The starting design is an antibody Fv modelled against an HTH marR-type domain-containing protein.

Target: MPQNDPHLFGRQLFHVSRAWRAELDRRLSHLGLSQARWQVLLTLARMKDQHPTQRELAQSVSVEGPTLARLLDGLEAQKLVRRVAVSEDRRAKRIMLTAAAGPLIEKIQAIADELREELLAGIDDSAIDICQQVHQKVLANLEKRGQ

Starting design: VH: DVQLQESGPSLVKPSQTLSLTCSVTGDSNTRGSRSWIRKFPGNRLEYMGYVKYDGSAYYNPSLKSRISITRDTSKNQYYLDLNSVTTEDTATYYCANGAMQYWGQGTLVTVSA VL: DIVLTQSPATLSVTPGNSVSLSCRASQSIGNNLHWYQQKSHESPRLLIKYTDTLESGIPSRFRGRGRGTRFRLSINSVETEDFGMYFCQQRYDPPKTFGGGTKLEIK

Co-folded model of the target and the binder:
């Protein structure tokens, strides 16, 4: 018999997201990666077949271009990513994971999957599906405002 | 209440395939990974592998090509097949969620002629 | 494979006393070390995850510490329900591996 308050919806969403990311970061702390760096690595892993440009990647991780450039410099120095010139647009580069990143990404994915299973335990699949539909609708409403 | 339950034969002959089923009873989130773990006589635990919801699997290299872990999402079940068993495969077999927080009761499988 | 060595193999204790169990990893595993309890005729029960985080419902008399290759599980004022086997587990590198266990028994 929950007393749900619509004014709490946005606050709860922010709090859940922040708490989830903080716990994942704590579990990943032994890998020597900042939260920003492992988020970039995970996003690239999801987009591996797309070979995104730096701009596309920045949009996907929701950071400004200069911030992403610094993150990629660090990851490139660690030999985890490389930048490849785009033949049709000589000013753009595509971002690729290296083979050396594979084992690290597997460790990150395993820990992320375990945390997700812990946090979603005891929640019915239908409830999760409804929650995702709500999030998608809110995102759609936000896009309408940008038009 | 949500429970994981192992089922299958308690006795298997050498060279045969050991086949076990893990069933989830009650309503629960069924979209997580599922793991198999076994405990040998003498209290040694071995992680065998897992299957993800999308069907991809990981297997302990010590089991090489003998092991298969699969699932049927429509039945909320997942399966362990271990081929070419020997007496050294005698153990209590457990299924668990991917984070190994929730374990089944375990089932003793004896491999004997 | 990462080998986890637990010591002692058996630990006898009078209820009310405190104990400490050791787990040593063959290489650094950061904080990715977990503790399980298994009583006779029961399934393993997760006690502690990521070195020092108690699983929900686990009494505060259990405490984990360590980093890298050396880890300990402490039980303050052992109670009669605490007797059984204790296993450490690493999830740092596949395959996930367990220690050989420590049997906690009544003295």
């Amino acid at each position: 018999m929950p007393q749900n308050d619509p004014h709490l919806f946005g606050r709860q969403l922010f709090h859940v997201s922040r708490a989830w990311r903080a716990e994942l970061d704590r579990r990943l702390s032994h890998l020597g990666l900042s939260q920003a760096r492992w988020q970039v690595l995970l996003t690239l892993a999801r987009m591996k077949d797309q070979h995104p440009t730096q701009r596309e990647l920045a949009q996907s991780v929701s950071v400004e271009g200069p911030t992403l450039a610094r993150l990629l410099d660090g990851l490139e120095a660690q030999k985890l990513v490389r930048r490849v010139a785009v033949s049709e647009d000589r000013r753009a580069k595509r971002i690729m994971l290296t083979a050396a990143a594979g084992p690290l990404i597997e460790k990150i994915q395993a820990i992320a999957d375990e945390l997700r299973e812990e946090l979603l335990a005891g929640i019915d699949d239908s409830a999760i599906d409804i929650c995702q539909q709500v999030h998608q609708k809110v995102l759609a409403n936000l896009e309408k405002r940008g038009q | 209440d949500v429970q994981l339950q192992e089922s299958g034969p308690s006795l298997v002959k050498p060279s045969q395939t050991l086949s076990l089923t893990c069933s989830v009873t009650g309503d629960s989130n069924t979209r997580g990974s599922r793991s198999w773990i076994r405990k040998f006589p003498g209290n040694r635990l071995e992680y065998m592998g897992y299957v993800k919801y999308d069907g991809s699997a990981y297997y302990n290299p010590s089991l090489k090509s003998r092991i298969s872990i699969t699932r049927d999402t429509s039945k909320n079940q997942y399966y362990l097949d271990l081929n070419s068993v020997t007496t050294e495969d005698t153990a209590t077999y457990y299924c668990a969620n991917g984070a190994m927080q929730y374990w089944g009761q375990g089932t003793l499988v004896t491999v004997s002629a | 494979d990462i080998v986890l060595t637990q010591s002692p193999a058996t630990l006898s204790v009078t209820p009310g006393n405190s104990v400490s169990l050791s787990c040593r990893a063959s290489q650094s595993i950061g904080n990715n070390l977990h503790w399980y309890q298994q009583k006779s005729h029961e399934s393993p029960r997760l006690l502690i995850k990521y070195t020092d985080t108690l699983e929900s419902g686990i009494p505060s008399r259990f405490r984990g510490r360590g980093r890298g290759t050396r880890f300990r599980l402490s039980i303050n004022s052992v109670e009669t329900e605490d007797f059984g086997m204790y296993f450490c587990q690493q999830r740092y590198d596949p395959p996930k591996t367990f220690g050989g266990g420590t049997k906690l028994e009544i003295k």

Binder residues are marked HC (heavy chain) or LC (light chain) and numbered sequentially along each chain; unmarked residues are the target's. All structures and outcomes here are computed, not measured.

The Fv sits on a mostly helical, acidic surface. HC R31 forms salt bridges with D125 and D129, HC K52 with D113, LC K49 with E118, and LC R91 and LC K96 with E114. HC T30 hydrogen-bonds to D125 and HC S33 to E117, while LC D93 pairs with K107 and LC Y92 rests against H30.

Problem: If you try HC N29K + LC G30N, what outcome for binding do you anticipate?

Solution: A predicted decline. Both original residues only graze the target. HC K29 now hydrogen-bonds to the backbone of L120 and I123, and LC N30 lies against H30. These gains do not explain the decline, and the starting design stays.

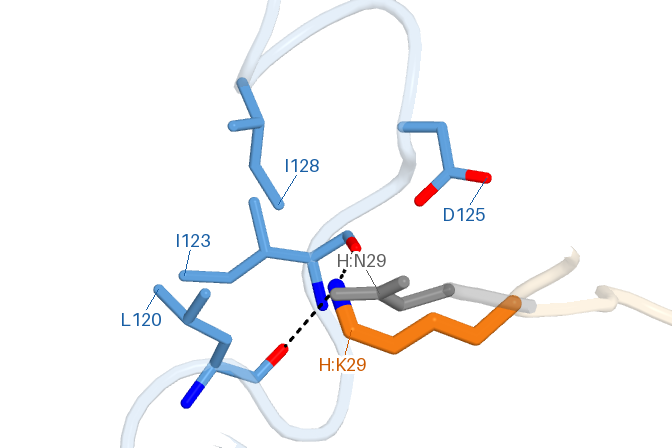
HC N29K is shown near L120, I123 and D125, with the old side chain gray, the new one orange and target residues blue. These views use one predicted model apiece and draw its polar contacts as dashes; the discussion ignores those that don't recur across predictions.

Problem: Is the HC G98L candidate a poorer binder than the starting design?

Solution: No, it is predicted to bind better. In CDR-H3, glycine's backbone hydrogen bond to E117 gives way to leucine packing against D113, E114 and E117. Even acidic side chains have nonpolar stems, and covering them probably helps. The substitution is kept.

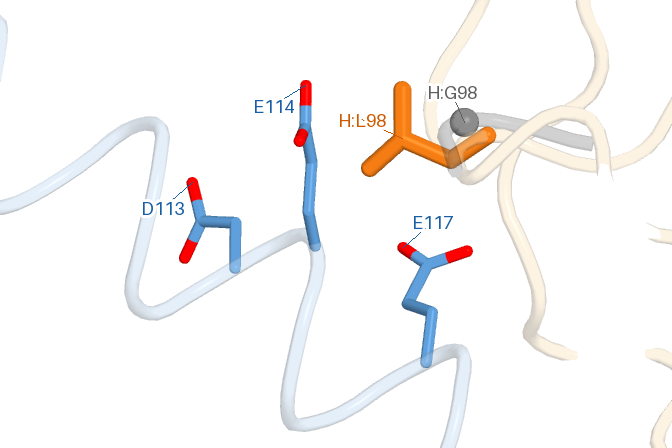
HC G98L is shown with D113, E114 and E117.

Problem: Does HC K52T + LC Y50L make the association with the target less stable?

Solution: No, the modelled association becomes more stable. HC T52 gives up lysine's salt bridge to D113, and LC L50 loses tyrosine's contact with R27. The pose shifts: HC Y50 settles against A110 and D113, hydrogen-bonding to the latter, and LC K49 no longer sits near the like-charged R27. The benefit may come from this rearrangement, though neither substitution can be credited alone. Both carry forward.

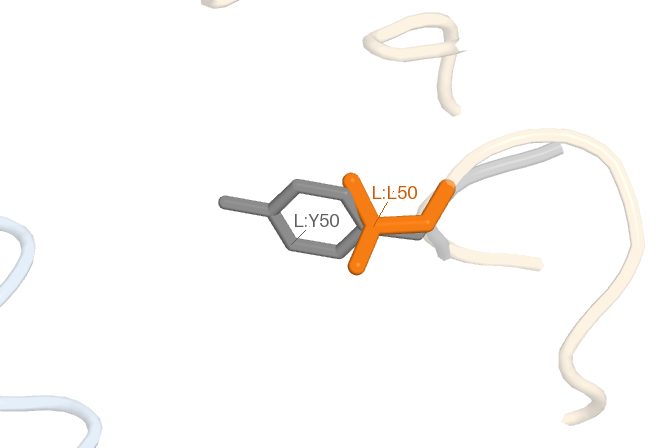
LC Y50L is shown with the old binder laid onto the new pose.

Problem: What do you expect for binding from HC S28Y + HC T30K?

Solution: Essentially no predicted change. HC Y28 loses serine's faint contact with D125, and HC K30 only brushes that aspartate, where threonine makes a hydrogen bond. These CDR-H1 contacts seem dispensable, but the pair is not adopted.

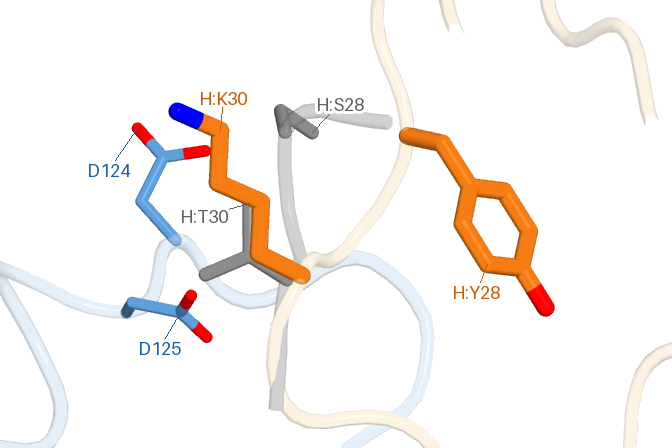
HC S28Y + HC T30K is shown with D124 and D125.

Problem: Is LC R91Y + LC K96H a poorer binder than the best design so far?

Solution: Yes, it is predicted to be poorer, and is dropped. Both CDR-L3 salt bridges to E114 disappear. The new rings lie against that glutamate, and histidine hydrogen-bonds to it, but this apparently cannot replace positive charge.

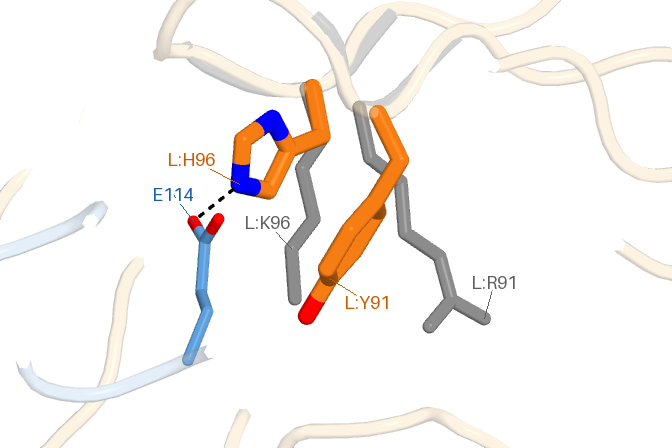
LC R91Y + LC K96H is shown with E114.

Problem: Does HC S33N + HC L98F destabilize the complex?

Solution: Yes, computed stability falls. HC N33 hydrogen-bonds to D113 in place of serine's partner, E117. HC F98 reaches A110 and D113 and still meets E114, but swaps leucine's packing on E117 for a backbone hydrogen bond. The binder shifts and HC Y50 loses its contacts, perhaps because the larger side chains fit poorly. Neither is kept.

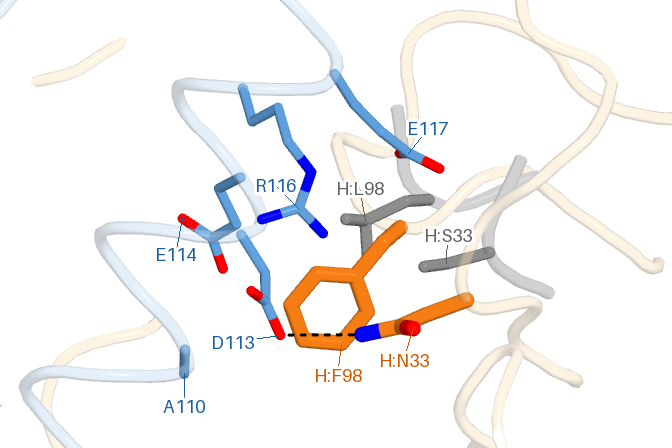
HC S33N + HC L98F is shown with A110, D113, E114 and E117.

Problem: If you introduce HC S28T + LC Y92T, how should binding respond?

Solution: With a decline, according to the prediction. HC T28 turns a marginal contact into hydrogen bonds with D124 and the D125 backbone, while LC T92 still touches H30. Threonine may cover that histidine less well than tyrosine does, although the pair leaves the cause open. The candidate is set aside.

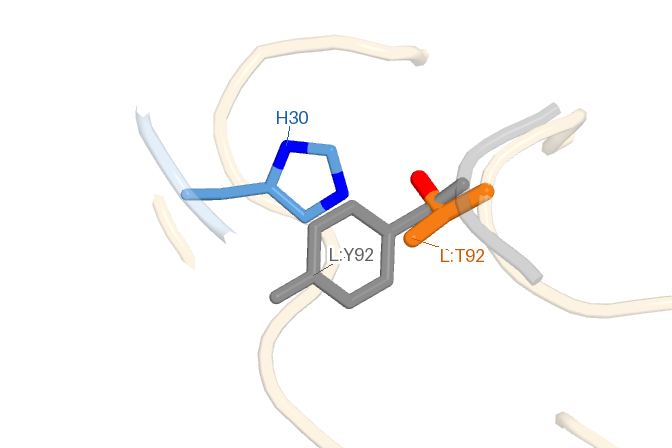
LC Y92T is shown beside H30, with the old binder laid onto the new pose.

Problem: Does HC R31Y + LC D93P bind more poorly than the best design so far?

Solution: Yes, predicted binding is far poorer, and the pair is rejected. It removes the charges that pair HC R31 with D129 and LC D93 with K107, along with the side chain that LC D93 holds against H30. Those losses are a plausible cause, but the candidate cannot be placed reliably on the target, so its new contacts are unknown.

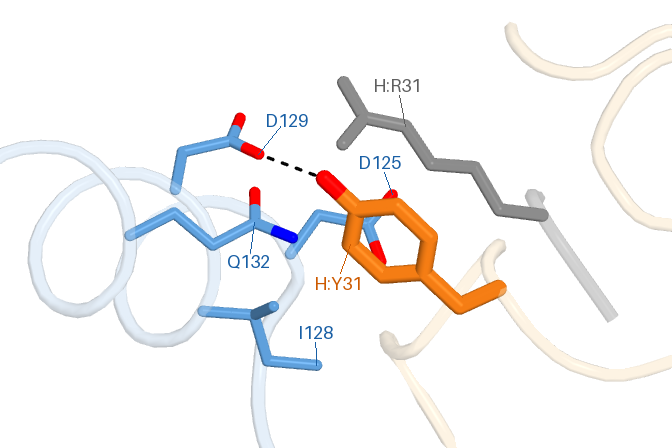
HC R31Y is shown with D125, I128, D129 and Q132.

Problem: Does HC S33E + LC P94K make the association less stable?

Solution: Yes, much less stable in the model. HC E33 loses serine's hydrogen bonds to E117 and puts a negative charge near D113. LC K94 finds no lasting partner, whereas proline nestles against K107, A110 and I111. The pose moves and HC Y50 loses its hold. Repulsion and lost packing may both contribute, and neither substitution stays.

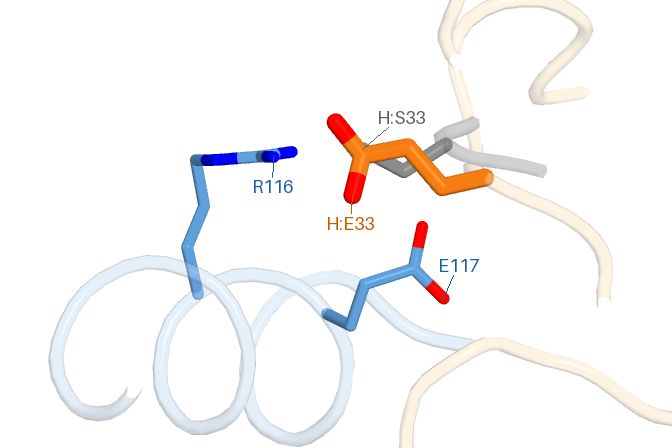
HC S33E is shown with R116 and E117.

Problem: What outcome do you anticipate from LC Y92N alone?

Solution: A large decline in predicted binding. Tyrosine lies against H30, but the small, polar asparagine hardly reaches it. As the only substitution, it suggests that this spot needs substantial nonpolar surface. Tyrosine remains.

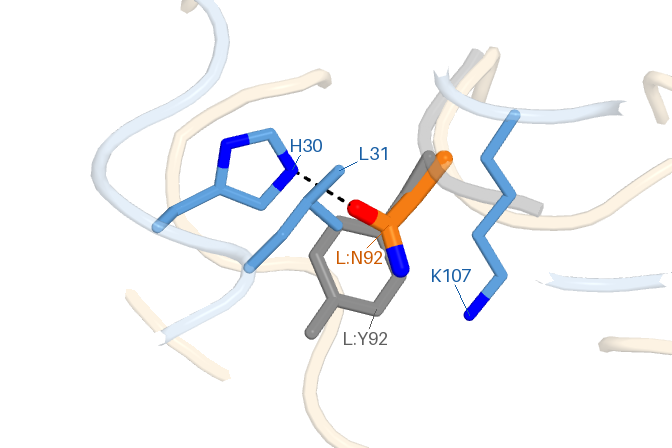
LC Y92N is shown with H30, L31 and K107, the old binder laid onto the new pose.

Problem: Is HC T52K + LC N32M a poorer binder than the best design so far?

Solution: Yes, it is computed to be far poorer, and is discarded. HC K52 restores the salt bridge to D113, which threonine only skims, and LC M32 meets H30 and I111 where asparagine has no steady partner. However, the binder repositions and HC Y50 leaves A110 and D113. Lysine may compete with that tyrosine for D113, though the methionine could also be responsible.

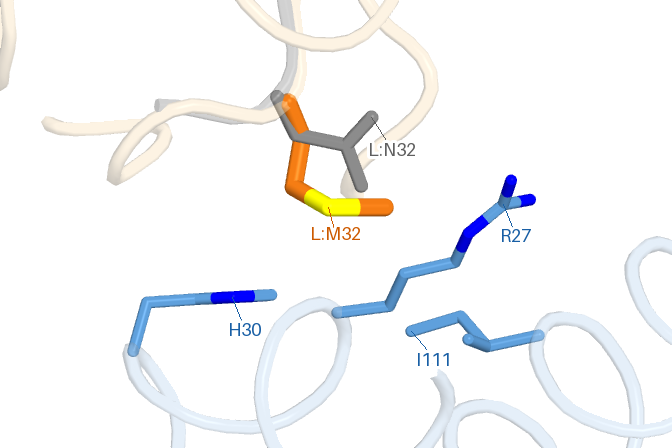
LC N32M is shown with R27, H30 and I111, the old binder laid onto the new pose.

Problem: Does LC Y92L + LC P94Y loosen the association?

Solution: No, predicted stability is about the same. LC L92 preserves the packing against H30, suggesting that an aromatic ring is not essential there. LC Y94 keeps proline's contacts with A110 and I111, loses K107 and adds a hydrogen bond to E114. The best design so far is unchanged.

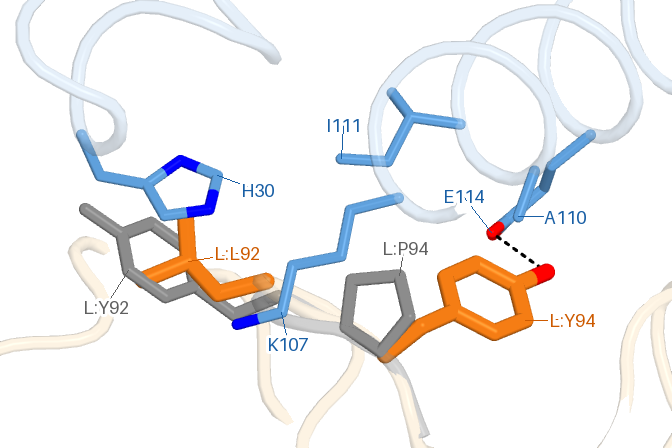
LC Y92L + LC P94Y is shown with H30, K107, A110, I111 and E114.

Problem: If you try HC S33A, what happens to binding?

Solution: Essentially nothing, by prediction. Alanine loses serine's side-chain hydrogen bond to E117 but keeps the backbone one. Given the asparagine and glutamate candidates, small size may matter more here than the hydroxyl. Serine is retained.

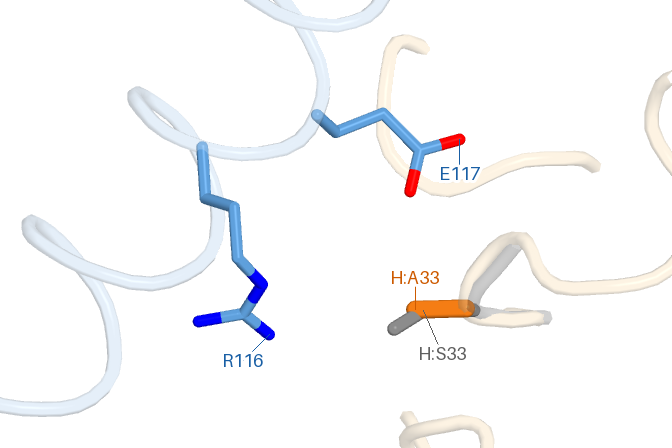
HC S33A is shown with R116 and E117.

Problem: Is the HC Y50R candidate a poorer binder than the best design so far?

Solution: Yes, far poorer in the prediction. Tyrosine covers A110 and D113 and hydrogen-bonds to D113, while arginine makes no stable contact. As the pose shifts, HC Y58 also leaves A110 and LC D93 leaves H30. Even on an acidic surface, positive charge seems no substitute for a well-fitted ring, and tyrosine stays.

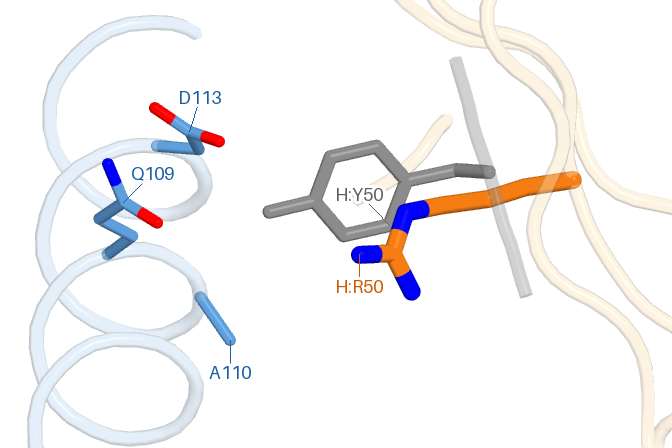
HC Y50R is shown with Q109, A110 and D113.

Problem: Does HC S56Y + HC A99L make the complex less stable?

Solution: No, it is predicted to become more stable. Neither original residue holds a steady contact. Now HC Y56 leans on Q109, and HC L99 lies across E114, E117 and E118. The added packing presumably outweighs the loss of the HC S33 side-chain hydrogen bond to E117, though each substitution's share is unknown. Both are kept.

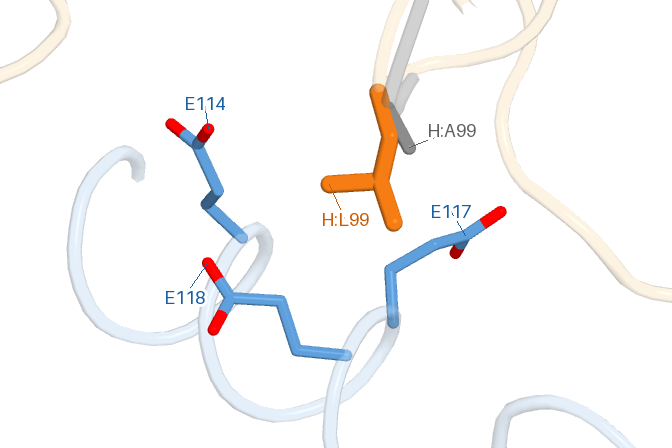
HC A99L is shown with E114, E117 and E118.

The best design overall carries HC K52T + HC S56Y + HC G98L + HC A99L + LC Y50L. It has a confidently modelled interface and is predicted to bind far better than the start.

Final design: VH: DVQLQESGPSLVKPSQTLSLTCSVTGDSNTRGSRSWIRKFPGNRLEYMGYVTYDGYAYYNPSLKSRISITRDTSKNQYYLDLNSVTTEDTATYYCANLLMQYWGQGTLVTVSA VL: DIVLTQSPATLSVTPGNSVSLSCRASQSIGNNLHWYQQKSHESPRLLIKLTDTLESGIPSRFRGRGRGTRFRLSINSVETEDFGMYFCQQRYDPPKTFGGGTKLEIK

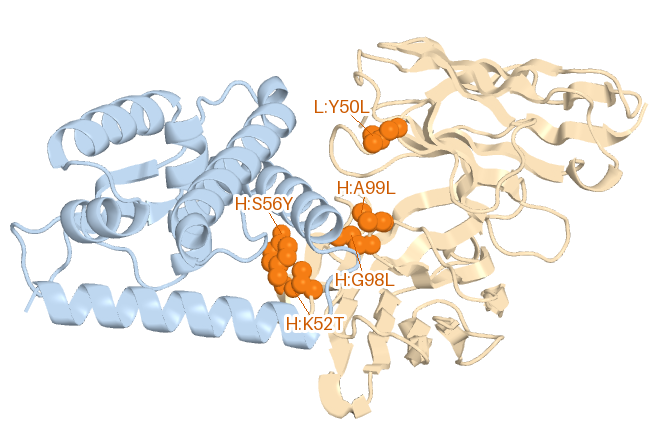
The final complex is shown with the target pale blue, the binder pale orange and side chains that differ from the start as orange spheres.

Against this target, the predictions favor packing along the acidic helix while preserving selected salt bridges. Leucines at HC 98 and HC 99 cover D113, E114, E117 and E118. Tyrosines at HC 50, HC 56 and HC 58 cover E106, Q109, A110 and D113. H30 appears to want a sizeable hydrophobic or aromatic partner at LC 92, and A110 and I111 a ring such as proline or tyrosine at LC 94.

The evidence on salt bridges comes from paired substitutions. It favors positive side chains at LC 91 and LC 96 for E114, arginine at HC 31 for D129, and aspartate at LC 93 for K107. The predictions argue against small polar residues at LC 92 and arginine at HC 50, and more tentatively against a larger or acidic residue at HC 33 and lysine at HC 52. Extra contacts elsewhere do not appear to compensate for dislodging HC Y50 from A110 and D113.